The target is an anti-sigma factor antagonist from Nonomuraea.

Target sequence: MELKVSTRSHAGQALVAIAGEIDLYTAPRLQSEFTRLLQDGPSRVVIDMSQVDFCDSTGMNVLLSALKRVRERGGQLEVAAPRPAVRKILQVTGLDSVFTVHEEVPEELLISEGS

Starting nanobody binder, numbered sequentially rather than by an antibody scheme: EVQLVESGGGVVQPGGSLRLSCAASGFNVEDAVLYWYRQAAGIERELIASILDEDVINYVDSVKGRFTISRDNSENTMYLQMNSLRAEDTGLYYCTALLLDPSSPDLFGLVLYWGQGTLVTVSS

Modelled complex:
């Protein structure tokens, strides 16, 4: 199980692309990446989940912890492009009311990728 | 044992107010995502409010500005203050909790715990 995390930032907005599985074994690395990202204090964080195959309760807890940290600073943390299995979890847990969920990565963040 | 017990439902006239309480045991409310759902007759349950903490609170549009979700960590209780009640608010109100305890990971089981519900009737 390999977790890949890449982050791109522009003008106080960050796009965090996650690939693989988010579970008990990979969550500590994801937590570390968020801790580093959030030290810079971006005003908007969008998590691209289009390549996430699996996310259990441990993975959701990492995302919720990141949401709390961003909101404490007046920022926003959003989820983009969850695959059907993850989307179902968000729906049945009510977490789609807690996160802003986009069907696709917002185009403005894709345009900023080259900077 | 996780338990959620709602109280405070009743009969009230349109424009009136009620305060619902949800007493939690078996976990600390600060360690969960907490929700209020409601269910009118013949309709599926509707999530109406959520609280992760004081900085992360959400409402559906139909209750925004009229309902206030809150929690008291020292009493281990969640509340829903309902003002300006309308006939359409009639239904069975449930509190729910999604536990965030990382020591009990579940491969597919992010599971909501549900209370028994408390009935709210808004009628003249």
């Amino acid at each position: 199980m390999e977790l890949k995390v890449s982050t791109r930032s522009h003008a106080g907005q960050a796009l965090v692309a996650i690939a693989g599985e988010i579970d008990l074994y990979t969550a500590p690395r994801l937590q570390s990446e968020f801790t580093r990202l959030l030290q810079d204090g971006p005003s908007r964080v969008v998590i691209d989940m289009s390549q996430v195959d699996f996310c259990d309760s441990t993975g959701m807890n990492v995302l919720l912890s990141a949401l709390k940290r961003v909101r404490e600073r007046g920022g926003q943390l959003e989820v983009a492009a969850p695959r059907p299995a993850v989307r179902k979890i968000l729906q049945v847990t009510g977490l789609d009311s807690v996160f802003t969920v986009h069907e696709e990565v917002p185009e403005e963040l894709l345009i900023s990728e080259g900077s | 044992e996780v338990q959620l017990v709602e109280s405070g439902g009743g009969v009230v006239q349109p424009g009136g107010s009620l305060r619902l309480s949800c007493a939690a045991s078996g976990f600390n409310v600060e360690d969960a995502v907490l929700y209020w759902y409601r269910q009118a007759a013949g309709i599926e349950r509707e999530l109406i409010a959520s609280i992760l903490d004081e900085d992360v609170i959400n409402y559906v549009d139909s209750v925004k500005g009229r309902f206030t979700i809150s929690r008291d960590n020292s009493e281990n209780t969640m509340y829903l203050q309902m003002n300006s009640l309308r006939a359409e608010d009639t239904g069975l109100y449930y509190c729910t909790a999604l536990l965030l305890d990382p020591s009990s990971p579940d491969l597919f089981g992010l599971v909501l715990y549900w209370g028994q519900g408390t009935l709210v009737t808004v009628s003249s």

All structures and effects described here come from computation, and none has been measured experimentally.

What does serine in place of the binder's Tyr35, in CDR1, do? It is predicted to weaken binding greatly. The tyrosine rests against target Thr93 and Gly94 and hydrogen-bonds to the Thr93 backbone. Serine is probably too short to do this, and the variant cannot be placed reliably. The starting design remains the incumbent, the best so far, on which the next step builds.

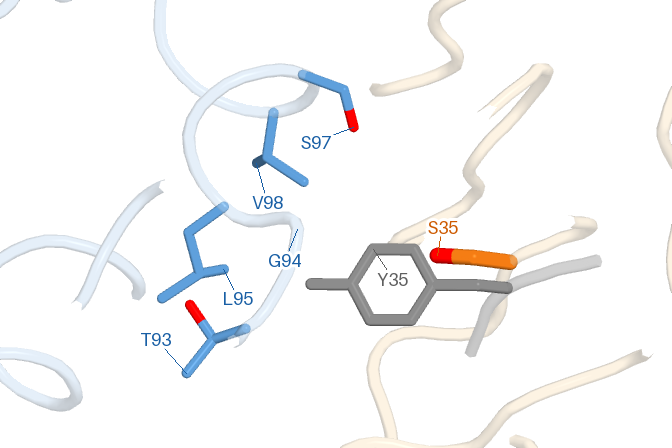
Serine (orange) replaces Tyr35 (gray), with target Thr93, Gly94 and Ser97 in blue. In every panel, a dashed line is a polar contact in that particular model; the text follows the consensus of the predictions, so the two can differ.

How does tyrosine in place of Leu107, in CDR3, fare? The variant is a better predicted binder and becomes the incumbent. Leucine touches target Phe54, whereas tyrosine lies against Val92. Binder Leu100 loses target Leu64, but binder Phe108 gains contact with target Asp56 and Ile89 and a backbone-to-backbone hydrogen bond with Ser57. The benefit may come from the loop settling differently.

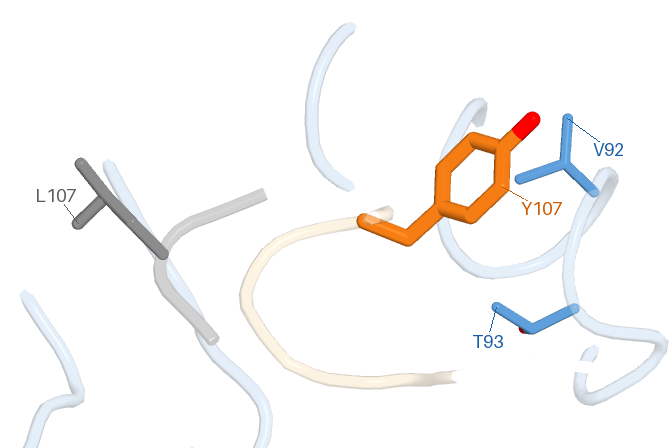
Tyrosine replaces Leu107 near target Val92 and Thr93, with the old binder overlaid on the new pose.

What follows from leucine in place of Asn58, in CDR2? Predicted binding is much weaker, and the incumbent stays. Asparagine hydrogen-bonds to the backbone of target Ser97. Leucine is similar in size but has no polar side-chain group, which may explain why no dependable complex emerges.

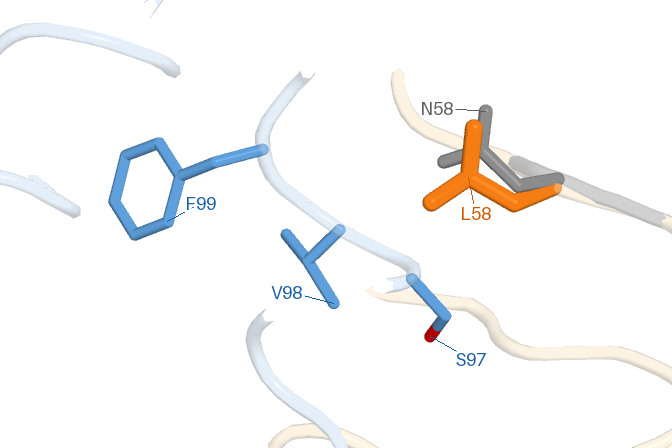
Leucine replaces Asn58, overlaid on the earlier pose near target Ser97, Val98 and Phe99.

What about serine in place of Tyr35 together with valine in place of CDR2's Leu52? This is a far poorer predicted binder. In the incumbent, Tyr35 hydrogen-bonds to the backbone of target Thr93 and Gly94, while Leu52 meets target Lys68 and Val98. With both shortened, the docking is uncertain. Serine alone was already damaging, so valine's effect is unknown.

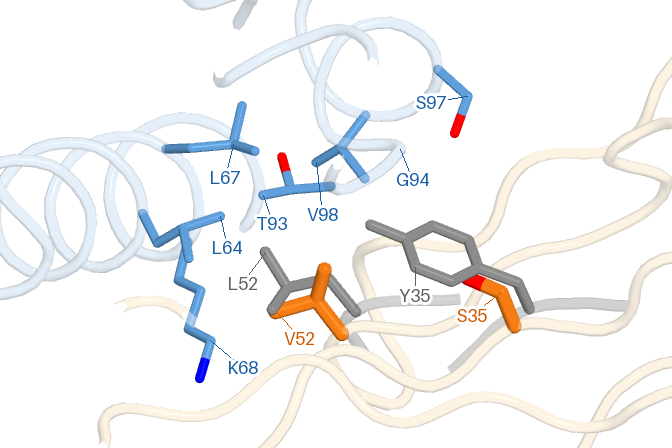
Serine and valine replace Tyr35 and Leu52 near target Lys68, Thr93, Gly94 and Val98.

How do threonine in place of Val33 and aspartate in place of Tyr35 work together in CDR1? They are predicted to weaken binding severely. Val33 only grazes target Leu64, Leu95 and Val98, so losing tyrosine's ring and hydrogen bonds seems the likelier cause. This step cannot separate the two, however, and yields no trustworthy structure.

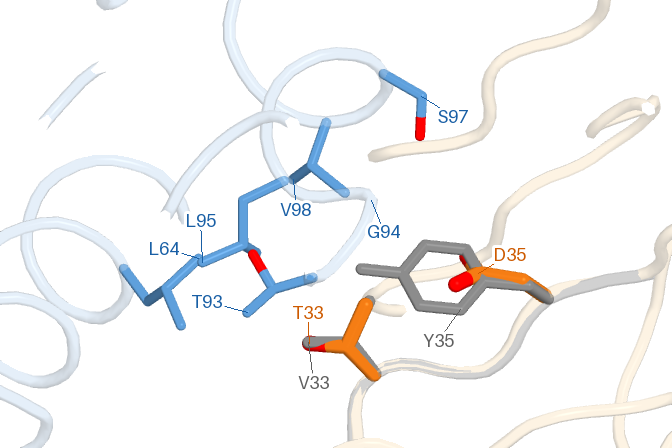
Threonine and aspartate replace Val33 and Tyr35, overlaid on the earlier pose near target Leu64, Thr93 and Leu95.

What happens with another aromatic residue, tryptophan, in place of Tyr35? The result is a much poorer predicted binder. Tryptophan still touches target Thr93 and Gly94 and reaches Val98, but hydrogen-bonds to Ser97 instead of their backbone. Although CDR2 gains some contacts, binder Leu47 and Ser50 lose target Ser97, and binder Leu98 loses Thr93. A ring alone apparently cannot reproduce tyrosine's fit.

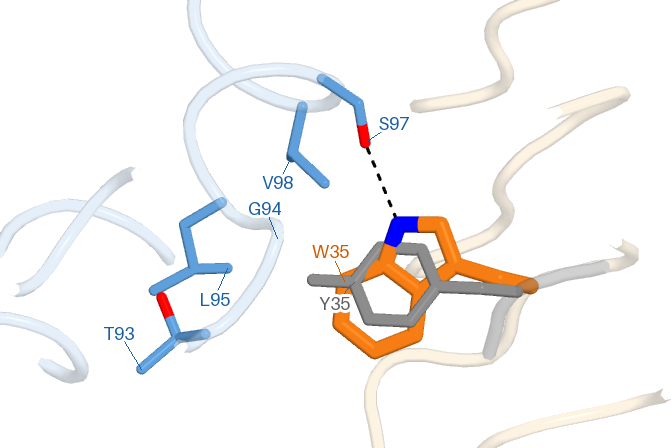
Tryptophan replaces Tyr35 beside target Thr93, Gly94, Ser97 and Val98.

Does glutamine in place of Asp101, in CDR3, change anything? Yes, it is predicted to weaken binding sharply. The substitution removes a negative charge and leaves the binder's placement unresolved. Since aspartate only brushes target Ser57, the contacts do not explain the loss.

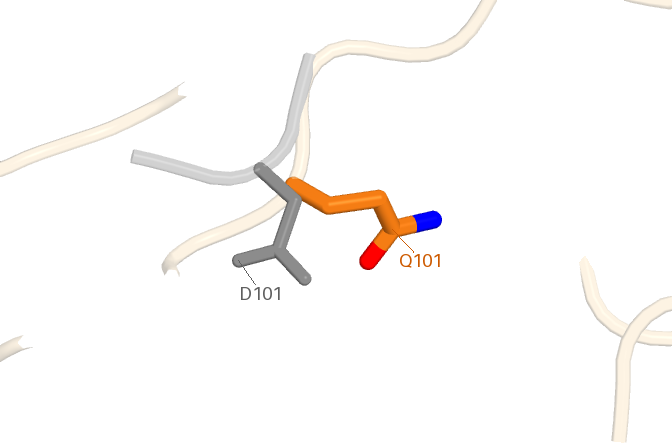
Glutamine replaces Asp101, overlaid on the earlier pose, with no target residue close enough to draw.

What is the effect of threonine in place of CDR3's Leu110? It gives a far poorer predicted binder. Leucine nestles against target Ser57, Met60 and Thr93, while the variant finds no convincing position. A smaller, more polar side chain probably covers this partly hydrophobic patch badly.

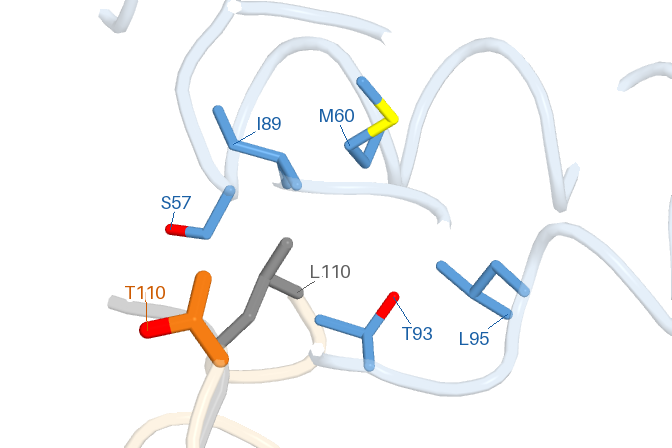
Threonine replaces Leu110 among target Ser57, Met60, Ile89 and Thr93.

How does serine in place of Asp55, in CDR2, compare? Predicted binding is about the same, and the incumbent keeps aspartate. Both residues touch target Arg71 and hydrogen-bond to it through their own backbone, which suggests why the side chain matters little.

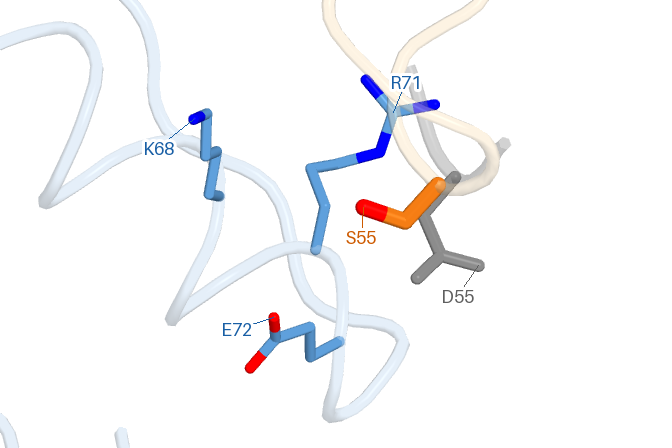
Serine replaces Asp55 near target Lys68, Arg71 and Glu72.

What comes of isoleucine in place of neighboring Val56? Binding is predicted to weaken greatly. Isoleucine keeps valine's contacts with target Leu67 and Arg71 and adds Lys68. However, binder Tyr35 loses its bond to the Gly94 backbone, and binder Asp55 no longer rests against Arg71. Even one extra carbon may shift the binder against this helix.

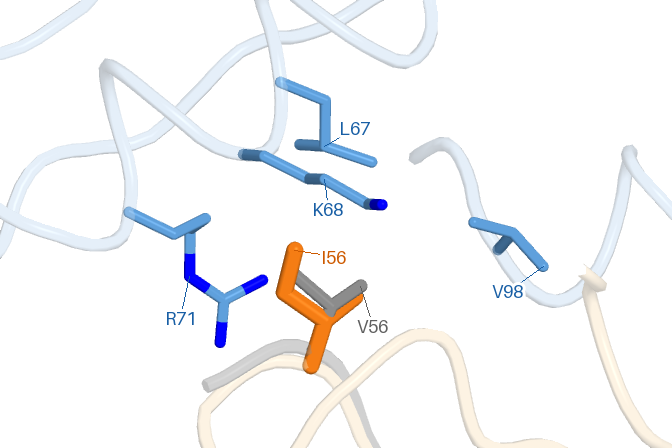
Isoleucine replaces Val56 beside target Leu67, Lys68 and Arg71.

And tyrosine in place of Asn58? This variant is a much poorer predicted binder. Tyrosine touches target Ser97 without bonding to its backbone, and binder Tyr35 loses its packing against Thr93 and its bond to Gly94. As with leucine here, the missing amide is a plausible cause.

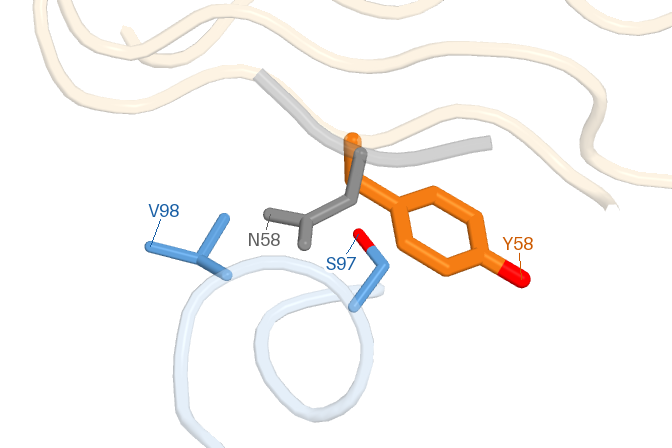
Tyrosine replaces Asn58 next to target Ser97 and Val98.

What results from tryptophan in place of Val56 with asparagine in place of CDR3's Leu112? The pair is predicted to weaken binding drastically. Valine sits against target Leu67 and Arg71, and leucine against Thr93, but the variant has no reliable arrangement. Crowding at 56, lost hydrophobic contact at 112, or both could be responsible.

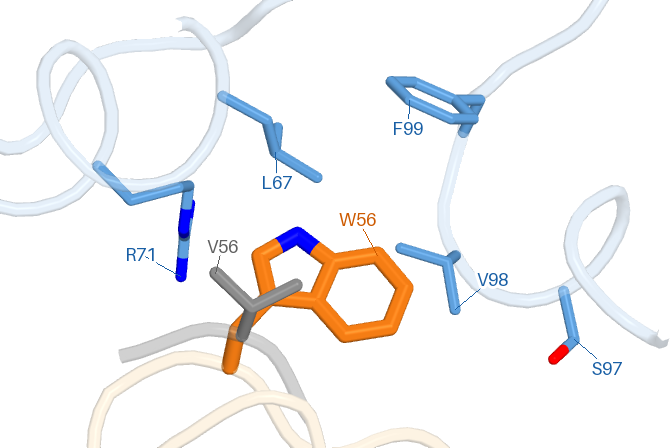
Tryptophan replaces Val56 near target Leu67, Arg71 and Val98.

How does the binder take to histidine in place of Leu100, in CDR3? It becomes a far poorer predicted binder. Leucine lies along target Ser57 and Asn61. A rigid, polar ring may fit that helical surface less well, though the modelled complex is too uncertain to tell.

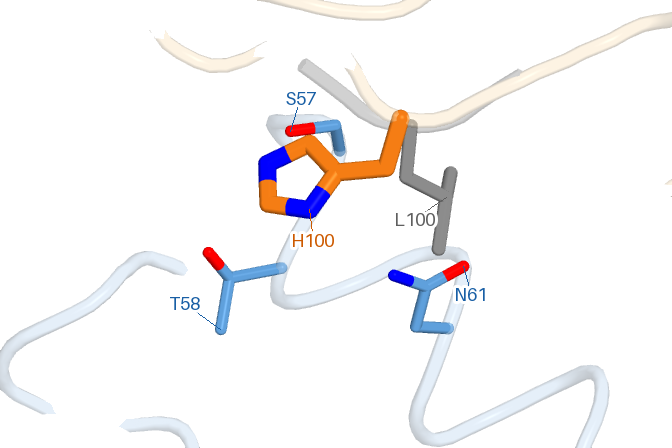
Histidine replaces Leu100 beside target Ser57, Thr58 and Asn61.

What does aspartate in place of Tyr35 do on its own? It is predicted to weaken binding severely, even with Val33 intact. No dependable pose remains. Aspartate probably cannot reach target Thr93 and Gly94 as tyrosine does, and its charged carboxylate cannot donate a hydrogen bond.

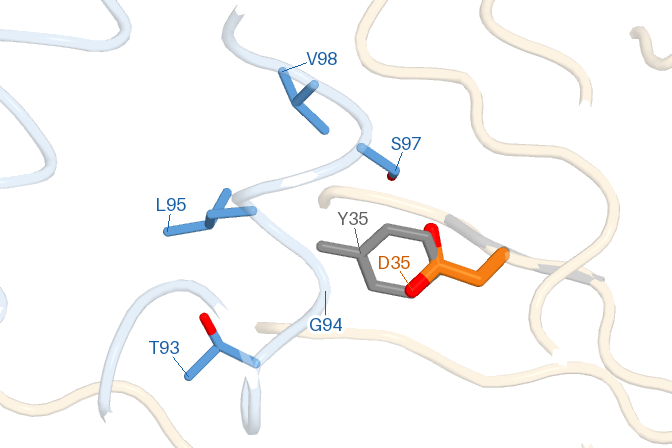
Aspartate replaces Tyr35, overlaid on the earlier pose near target Thr93, Gly94 and Leu95.

What about glutamate in place of Asp106 and asparagine in place of Phe108, both in CDR3? Together they are predicted to strengthen binding, and both enter the incumbent. Neither residue at 106 holds a steady target contact. Asn108 keeps phenylalanine's contacts with target Phe54, Asp56 and Ile89 and its backbone-to-backbone bond with Ser57, losing another bond to Ser57 but gaining one to the Cys55 backbone. Elsewhere, binder Asp53 meets target Lys68, and binder Asp55 approaches the like-charged target Glu72. The amide's new bond may drive the gain, but neither substitution is tested alone.

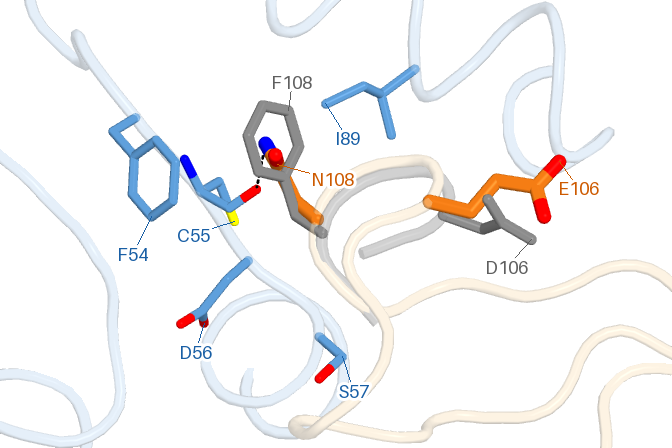
Glutamate and asparagine replace Asp106 and Phe108, shown with target Phe54, Cys55, Asp56 and Ser57.

How does serine in place of Tyr35 fare alongside leucine in place of CDR3's Gly109? The combination is a much poorer predicted binder. Tyr35 now bonds to the backbone of target Thr93, Gly94 and Leu95, while Gly109 scarcely reaches target Ser57. The variant cannot be docked with confidence. Losing tyrosine could suffice, leaving leucine's role open.

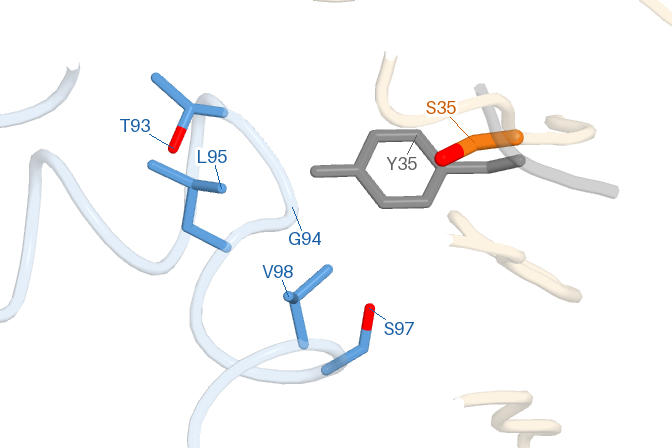
Serine replaces Tyr35 near target Thr93, Gly94 and Leu95.

What do isoleucine in place of Leu52 and phenylalanine in place of Val56 do to CDR2? This step is predicted to weaken binding greatly. Leucine contacts target Leu64 and Lys68, and valine Leu67 and Arg71, whereas the variant's placement is unclear. Excess bulk at 56 would fit the earlier results, but isoleucine may contribute.

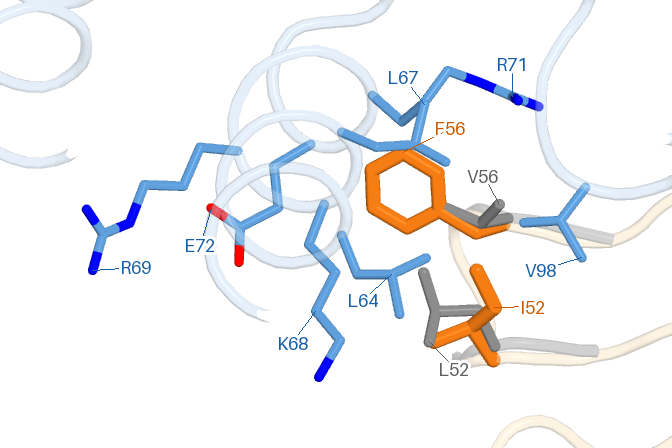
Isoleucine and phenylalanine replace Leu52 and Val56, overlaid on the earlier pose near target Leu64, Leu67, Lys68 and Arg71.

What happens with isoleucine in place of Leu110? It makes a better predicted binder, which becomes the incumbent. Both isomers touch target Ser57, Met60 and Thr93. Meanwhile, binder Leu52 gains target Leu67 and Val98, binder Asp53 loses Lys68, and binder Asp55 is no longer close to Glu72. Isoleucine branches like threonine but stays hydrophobic, so it may preserve the local packing while subtly reseating the binder.

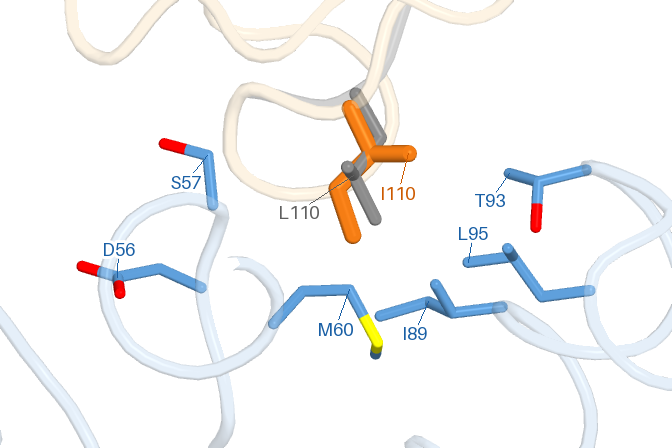
Isoleucine replaces Leu110 among target Ser57, Met60, Ile89 and Thr93.

The best design overall carries Glu106, Tyr107, Asn108 and Ile110 and is a far better predicted binder than the start.

Its sequence is: EVQLVESGGGVVQPGGSLRLSCAASGFNVEDAVLYWYRQAAGIERELIASILDEDVINYVDSVKGRFTISRDNSENTMYLQMNSLRAEDTGLYYCTALLLDPSSPEYNGIVLYWGQGTLVTVSS

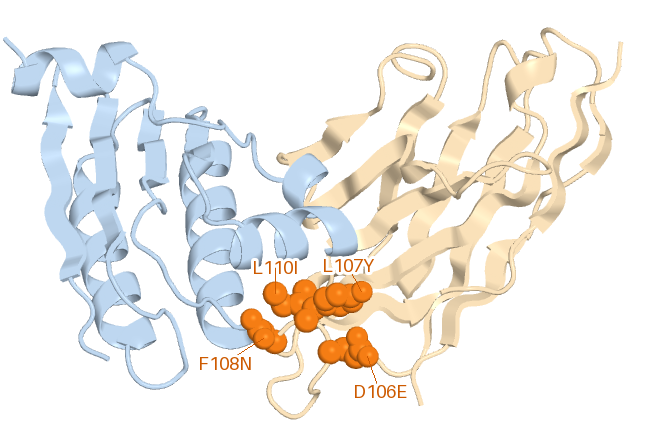
The whole final complex shows the target in pale blue, the binder in pale orange and side chains that differ from the start as orange spheres.

Against this target, the predictions favor a binder that hydrogen-bonds to exposed backbone: tyrosine at 35 for target Thr93 to Leu95, asparagine at 58 for Ser97, and asparagine at 108, tested only alongside Glu106, for Cys55. They also favor closely fitted packing, with tyrosine at 107 against target Val92 and Thr93, isoleucine at 110 against Met60, leucine at 100 along Ser57 and Asn61, and binder Leu52 and Val56 on the helix bearing Leu67. Position 55 bonds through its backbone and accepts aspartate or serine. The changes to avoid are replacing Tyr35 or Asn58, enlarging Val56, and introducing threonine at 110, histidine at 100 or, for reasons the contacts leave unexplained, glutamine at 101.